Nanobody design review: a PemK/MazF family toxin

The target is a type II toxin-antitoxin system PemK/MazF family toxin from Bacillaceae.

Target sequence: MKPGDIYNVDFPFKPPFPPDGNNSKKRPALIIAISPDGTALALMVKITGSAPTLKYPNRIEIVHWSQANLDKESYAEIDTEEQFDLKEANTYRGTLNPLDFNNILSEYIKLKSRTRHTRRPAR

Starting nanobody, numbered sequentially along its chain: QVQLQESGGGLVQPGGSLRLSCAASGSFPNFFLSGWYRQPPGKQREWVATIFNNGQIIYADSVKGRFAISRDNAKNTVYLQMNDLKPEDTAVYYCNALSGPTISWGQGTQVTVSS

In silico complex, binder last:
């Protein structure tokens, strides 16, 4: 497992939870970094033909989705992140083309930094 | 509560070299990644280089082959070695680090490349 890889990992459901009591679902996720303690940081990957809209402003296109073993047009959701232990059972799916990975990482850092460019109001 | 501080900026002639340092205050945090960014005069901040905790490195095309990012975990420091400097490299250089859901930024160091 390395930055740029796609694995199937658990993402929690948002409320309301499914009636079967399952609070999470395995989804394709882009590994963006791994810490020394064996924790991975990942972004949800959406396999869908839907382009970014006002509803989904943080979907970044994976241009070379077929090289990454994705079934069709796909996006990284840079606002939908999860951390997981590398010891968890996860299934490798594919690896992003470096151009797609670099672009997605750039947009992720930009998003995380937007509140740092302006003075934050006290809460 | 981690603070980052850049140092090593200054005035240098075209073709010259500088080494920037980014020191973390206190204990070295468990970062996922760290990187360098720059803001040229009158322009938006742009990405320069990233180093991942596993040692993987990526560069912006404009600096490939001229700049080198590295990390010294014992010193809690990330470096940017800048060689073959050009006037278009003139900017305020910022370092960052991503730890968990939080990104930390330094305050910047000025690099000026002029005759």

All structures and effects on binding described here are computed predictions, not measurements.

1. The first round makes F52W+L98S+I103L+S104G in the binder. F52 in CDR2 rests against target P3, F101 and L105. In CDR3, L98 grazes target L41 and Y108, I103 meets target I109 and K112, and S104 has no lasting partner. The modelled interaction gets much weaker, and the binder cannot be placed reliably. Tryptophan may crowd the patch that phenylalanine fits, though any of the edits could contribute.

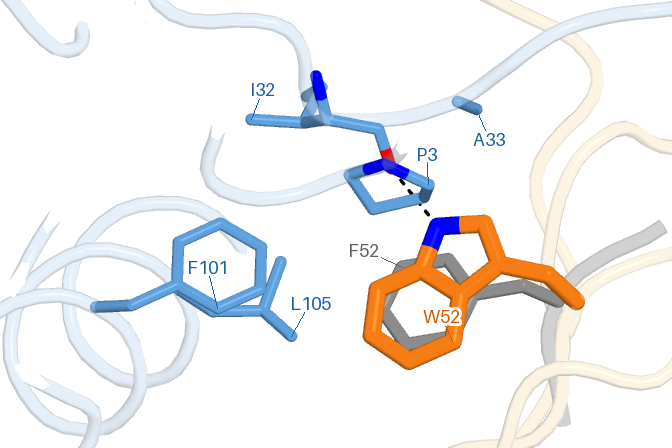
Binder edit F52W, with the old side chain in gray, the new one in orange, and target residues including P3, F101 and L105 in blue. Only one of the repeated predictions is pictured each time, with dashes for its possible hydrogen bonds; the text counts only contacts that most of the models share.

2. N30Q+F32L+I103P is also made on the starting design. In CDR1, N30 touches target P36, while F32 lies across target strand residues A33, I34, S35, L41 and Q83; I103 sits against the target helix at I109 and K112. The set is predicted to be severely damaging and yields no dependable complex. Losing the flat ring and constraining CDR3 with proline are both plausible causes.

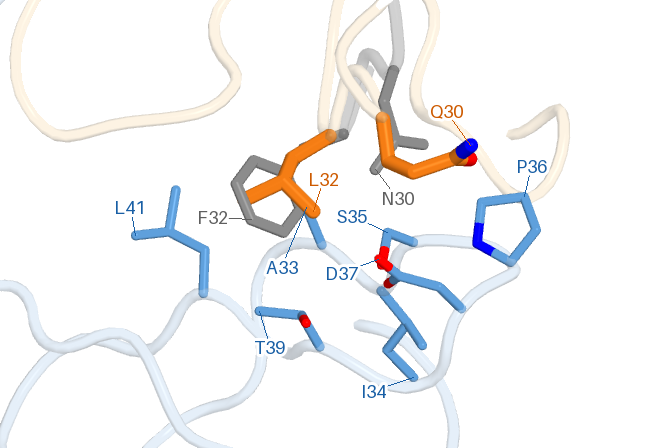
F32L and N30Q beside target A33, I34, S35, P36 and L41.

3. G100K+I103F alters CDR3, where G100 brushes target T39 and Q83 and I103 leans on target I109 and K112. The modelled interaction weakens, so the parent sequence stays. The lysine only skims the same residues as glycine, and the phenylalanine keeps target K112 but loses I109. In this pose, the added bulk seems to buy no useful contact.

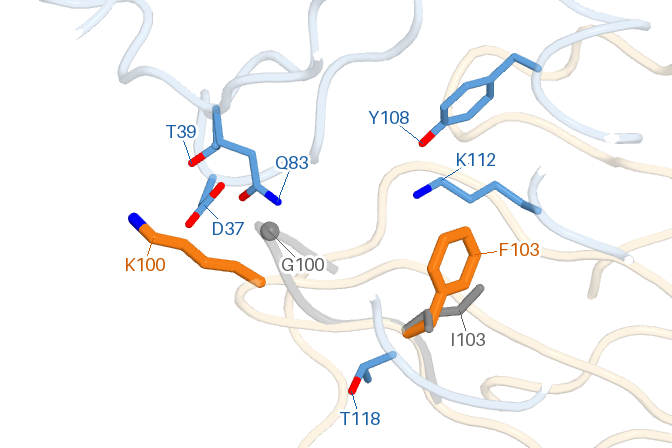
I103F and G100K near target T39, Q83 and K112, with the old binder laid onto the new pose.

4. N30R+F32V+I58M replaces the binder's N30 beside target P36, its ring on the target strands, and I58, which lightly touches target N102 and L105. A much weaker modelled interaction follows, with no trustworthy placement. Valine is probably too short to cover the strand surface, although its effect is not isolated.

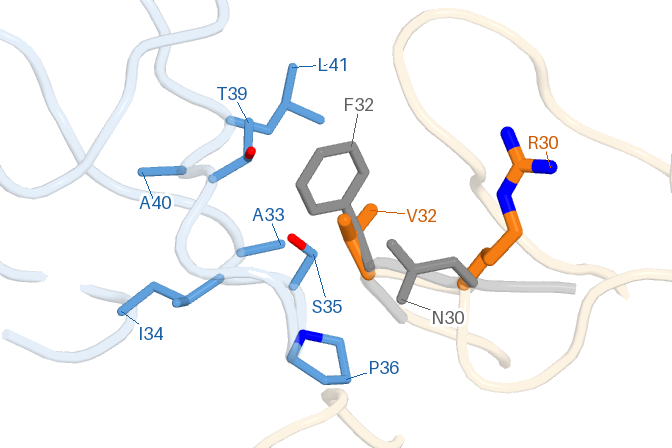
F32V and N30R with target A33, S35, P36 and L41.

5. F32S+N53F exchanges the same ring along with binder N53, which rests on target P36. The pair is predicted to be highly damaging, and the binding geometry becomes uncertain. A small polar serine would leave target A33 and L41 poorly covered, and a ring added in CDR2 apparently cannot compensate.

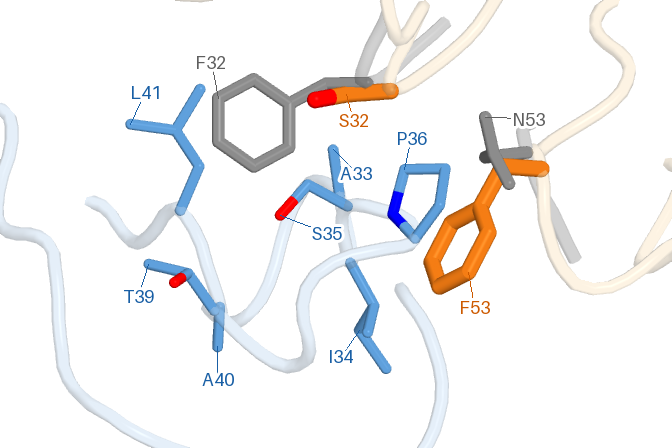
F32S and N53F near target A33, I34, P36 and L41.

6. F32L+L33E+N53G changes those two positions and binder L33, which sits loosely by target I32, A33, L105 and I109. The modelled interaction gets far weaker, leaving no reliable contacts to read. Beyond the loss of the ring, glutamate may be costly because it brings a charge among nonpolar side chains.

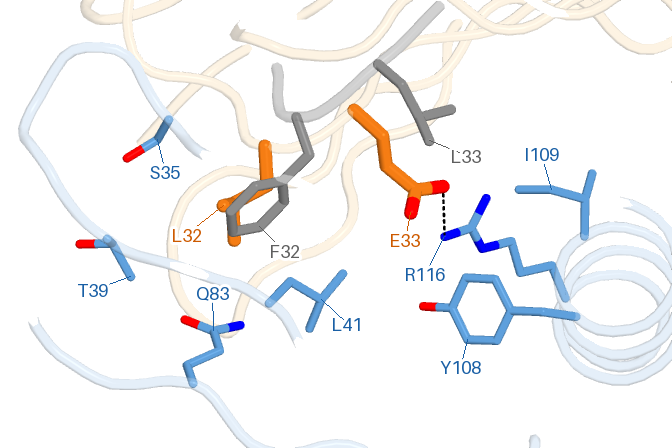
F32L and L33E with target L41, Q83, Y108 and I109.

7. F32L+F52M+I103L swaps the binder's hydrophobic contacts with the target strands, with target P3, F101 and L105, and with target I109 and K112, respectively. The prediction is severe damage, with no well-defined complex. All the replacements remain nonpolar, which suggests that shape matters as well as hydrophobicity.

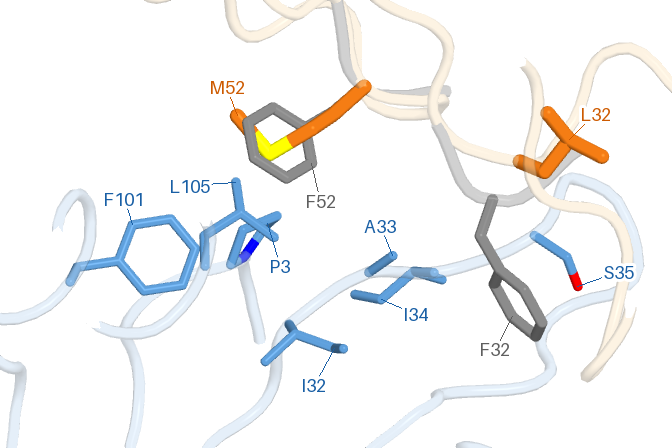
F32L and F52M near target P3, A33, F101 and L105, with the variant laid onto the earlier design's pose.

8. F52N+S104V replaces the binder ring against target P3, F101 and L105, plus a serine with no persistent contact. The modelled interaction gets weaker. Binder N52 only grazes target P3 and I32, and the pose shifts: binder L33 gains target Y108, and binder W47 and T50 reach target I109. Meanwhile binder N53 leaves target P36, I103 leaves target I109, and W105 loses its hydrogen bond to target S113. The new contacts apparently fail to repay those lost.

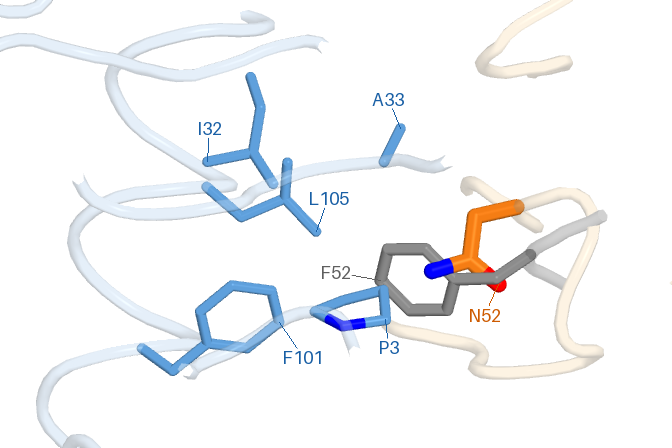
F52N beside target P3, I32, F101 and L105.

9. N30K+F32W+I58Y+L98I comes next, still on the starting design. Binder N30 meets target P36 and F32 covers the strands; I58 makes glancing contact with target N102 and L105, as L98 does with target L41 and Y108. The combination is predicted to be very damaging, and no credible pose emerges. Tryptophan may be too large for the strand site, but the accompanying edits cloud that reading.

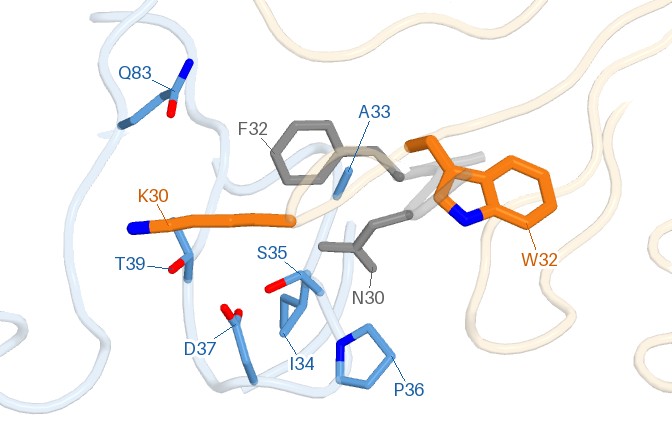
F32W and N30K with target S35, P36, D37 and Q83.

10. F31V+F32Y edits neighbouring CDR1 rings, the first just reaching target P36 and the second lying on the strands. The modelled interaction gets stronger, and this becomes the parent sequence. Binder Y32 keeps the old contacts, adds target T39 and A40, and hydrogen-bonds to target Q83. Binder V31 stays peripheral, while N53 gains a hydrogen bond to the backbone of target I34. Broader coverage by a ring of similar shape probably helps, though neither edit is tested alone.

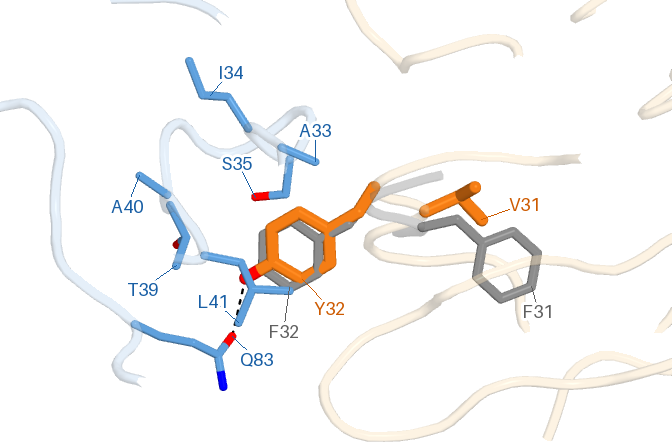
F32Y and F31V near target I34, T39, A40 and Q83.

11. Y32F+L33Y+G100K is applied to the new parent sequence. There, binder Y32 bonds to target Q83, L33 skims target I32, A33, L105 and I109, and G100 has no stable partner. The edits are predicted to be advantageous and are carried forward. Binder F32 loses the hydrogen bond but keeps the broad footprint. Y33 settles against target L41, Y108 and I109, hydrogen-bonding to Y108, while K100 forms a salt bridge with target D37 and a hydrogen bond to target T39. The pose shifts: binder Y37 trades its packing against target I109 for a bond to that residue's backbone and contact with target K112 and S113, and binder F52 leaves target P3 and F101. G100K makes no salt bridge in round 3, so its value probably depends on the pose.

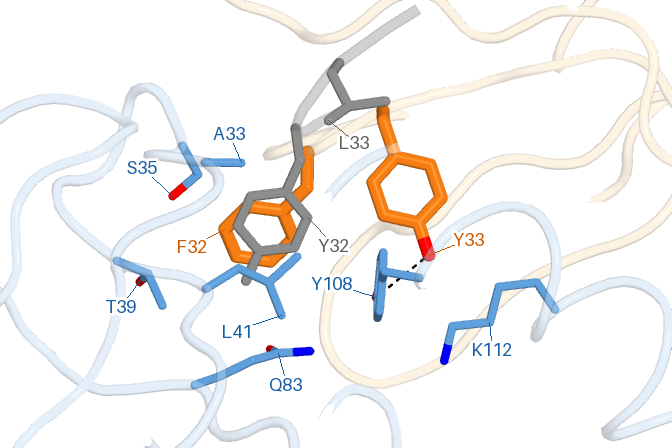
Y32F and L33Y with target L41, Q83, Y108 and K112.

12. F32Y+L98W changes the ring on the strands and binder L98, which now rests against target L41. The modelled interaction becomes much weaker, and the parent sequence is retained. Binder Y32 hydrogen-bonds to target T39 and Q83, and W98 contacts target L41 and E81. These contacts do not explain the loss. Since tyrosine is accommodated in round 10, the bulky tryptophan is the likelier suspect, though the background differs.

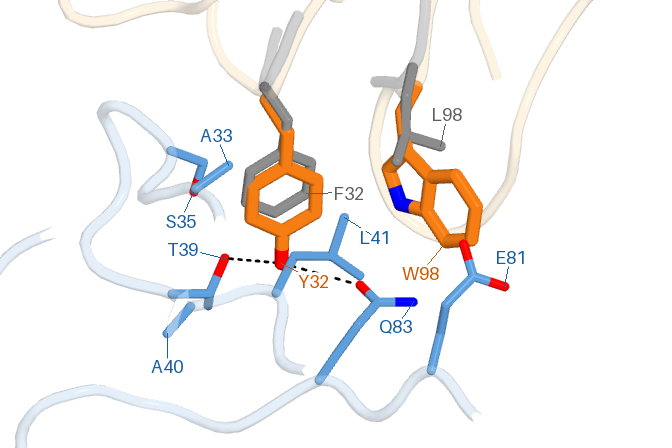
F32Y and L98W beside target T39, L41, E81 and Q83.

13. V31F+L98R+I103F+S104T follows. Beforehand, binder V31 brushes target P36, L98 lies on target L41, I103 meets target K112, and S104 has no regular contact. A stronger modelled interaction makes this the parent sequence. Binder R98 forms a salt bridge with target E81, despite lying near the positive target K112, and F103 spans target K112 and T115. F31 and T104 make little or no contact. Binder N30 gains a bond to the backbone of target D37, and a backbone bond to target Q83 passes from binder P101 to K100. Charge pairing and wider ring contact are plausible, inseparable contributors.

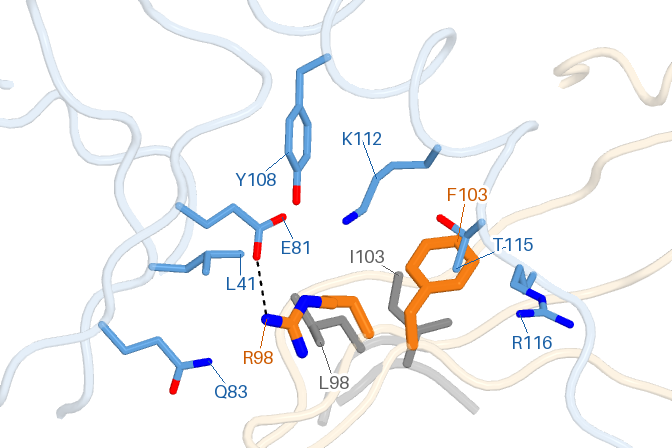
L98R and I103F near target L41, E81, K112 and T115.

14. F32R+N54R+R98Y replaces the binder's ring on the strands, an asparagine at the edge of target P3, and the partner of target E81. It is predicted to be heavily damaging, with the binder's position unresolved. Putting a charge on the largely nonpolar strand patch while removing a salt bridge could account for this.

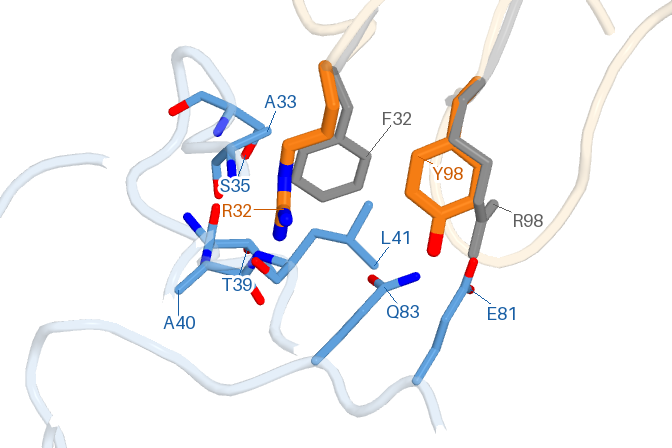
F32R and R98Y near target A33, L41, E81 and Q83, with the variant laid onto the earlier design's pose.

15. F31V+F32S+R98E+K100E alters binder F31, loosely beside target S35 and P36, F32 on the strands, and the basic residues paired with target E81 and D37. The modelled interaction gets far weaker, and no reliable arrangement is found. Both glutamates would face acidic residues, so repulsion probably compounds the loss of the ring.

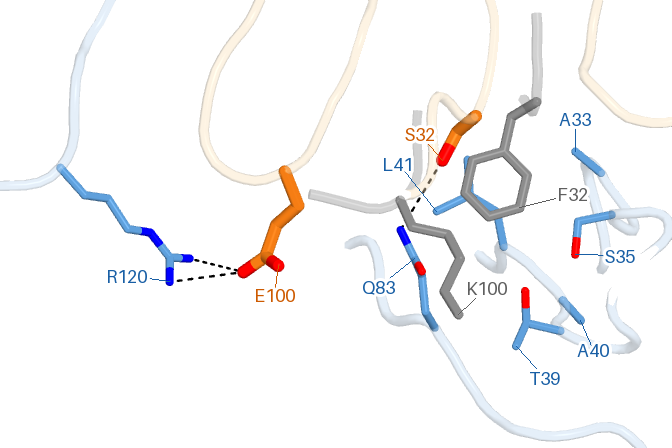
F32S and K100E with target S35, T39, L41 and Q83.

16. N53D+K100E edits binder N53, bonded to the backbone of target I34, and K100, which engages target D37, T39 and Q83. The pair is predicted to be strongly damaging. Binder D53 merely rests on target P36, and E100 on target Q83. Binder R45 also loses its bonds to the backbone of target S113 and T115, as Q56 does its bond to target N102. Added negative charge near target D37 may unsettle the wider interface.

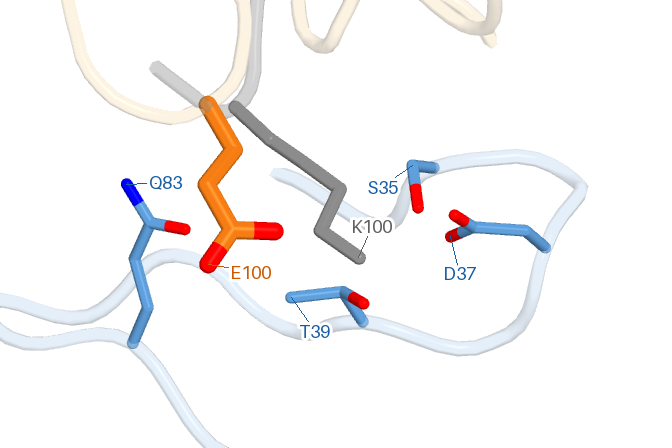
K100E beside target S35, D37, T39 and Q83.

The best design is the parent sequence from round 13, whose modelled interaction is far stronger than the start's and whose interface is confidently predicted. It carries L33Y+L98R+G100K+I103F+S104T, with binder positions 31 and 32 back at phenylalanine.

Final sequence: QVQLQESGGGLVQPGGSLRLSCAASGSFPNFFYSGWYRQPPGKQREWVATIFNNGQIIYADSVKGRFAISRDNAKNTVYLQMNDLKPEDTAVYYCNARSKPTFTWGQGTQVTVSS

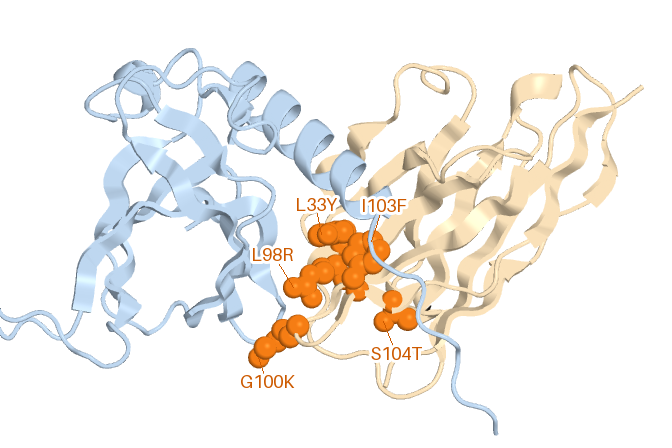
The whole final complex, with the target in pale blue, the binder in pale orange, and side chains that differ from the start as orange spheres.

The predictions favor a binder that covers both the target's strands and its helix. Binder position 32 suits phenylalanine, or in some backgrounds tyrosine, over target A33 to S35, T39 to L41 and Q83. Along the helix, binder Y33 bonds to target Y108, while W47, F52 and I58 supply nonpolar cover around target L105 and I109, and F103 lies on target K112 and T115. Positive side chains at binder positions 98 and 100 pair with target E81 and D37. Binder N30, Y37, R45, N53 and W105 add hydrogen bonds to the target backbone.

The predictions disfavor small, aliphatic, charged or oversized residues at binder position 32, replacement of F52, tryptophan at 98, and acids at 33, 53, 98 or 100. All these preferences are inferred from combined edits, and context matters: G100K+I103F weakens the modelled interaction of the starting design, yet both edits belong to the best one, where the shifted pose lets the lysine reach target D37.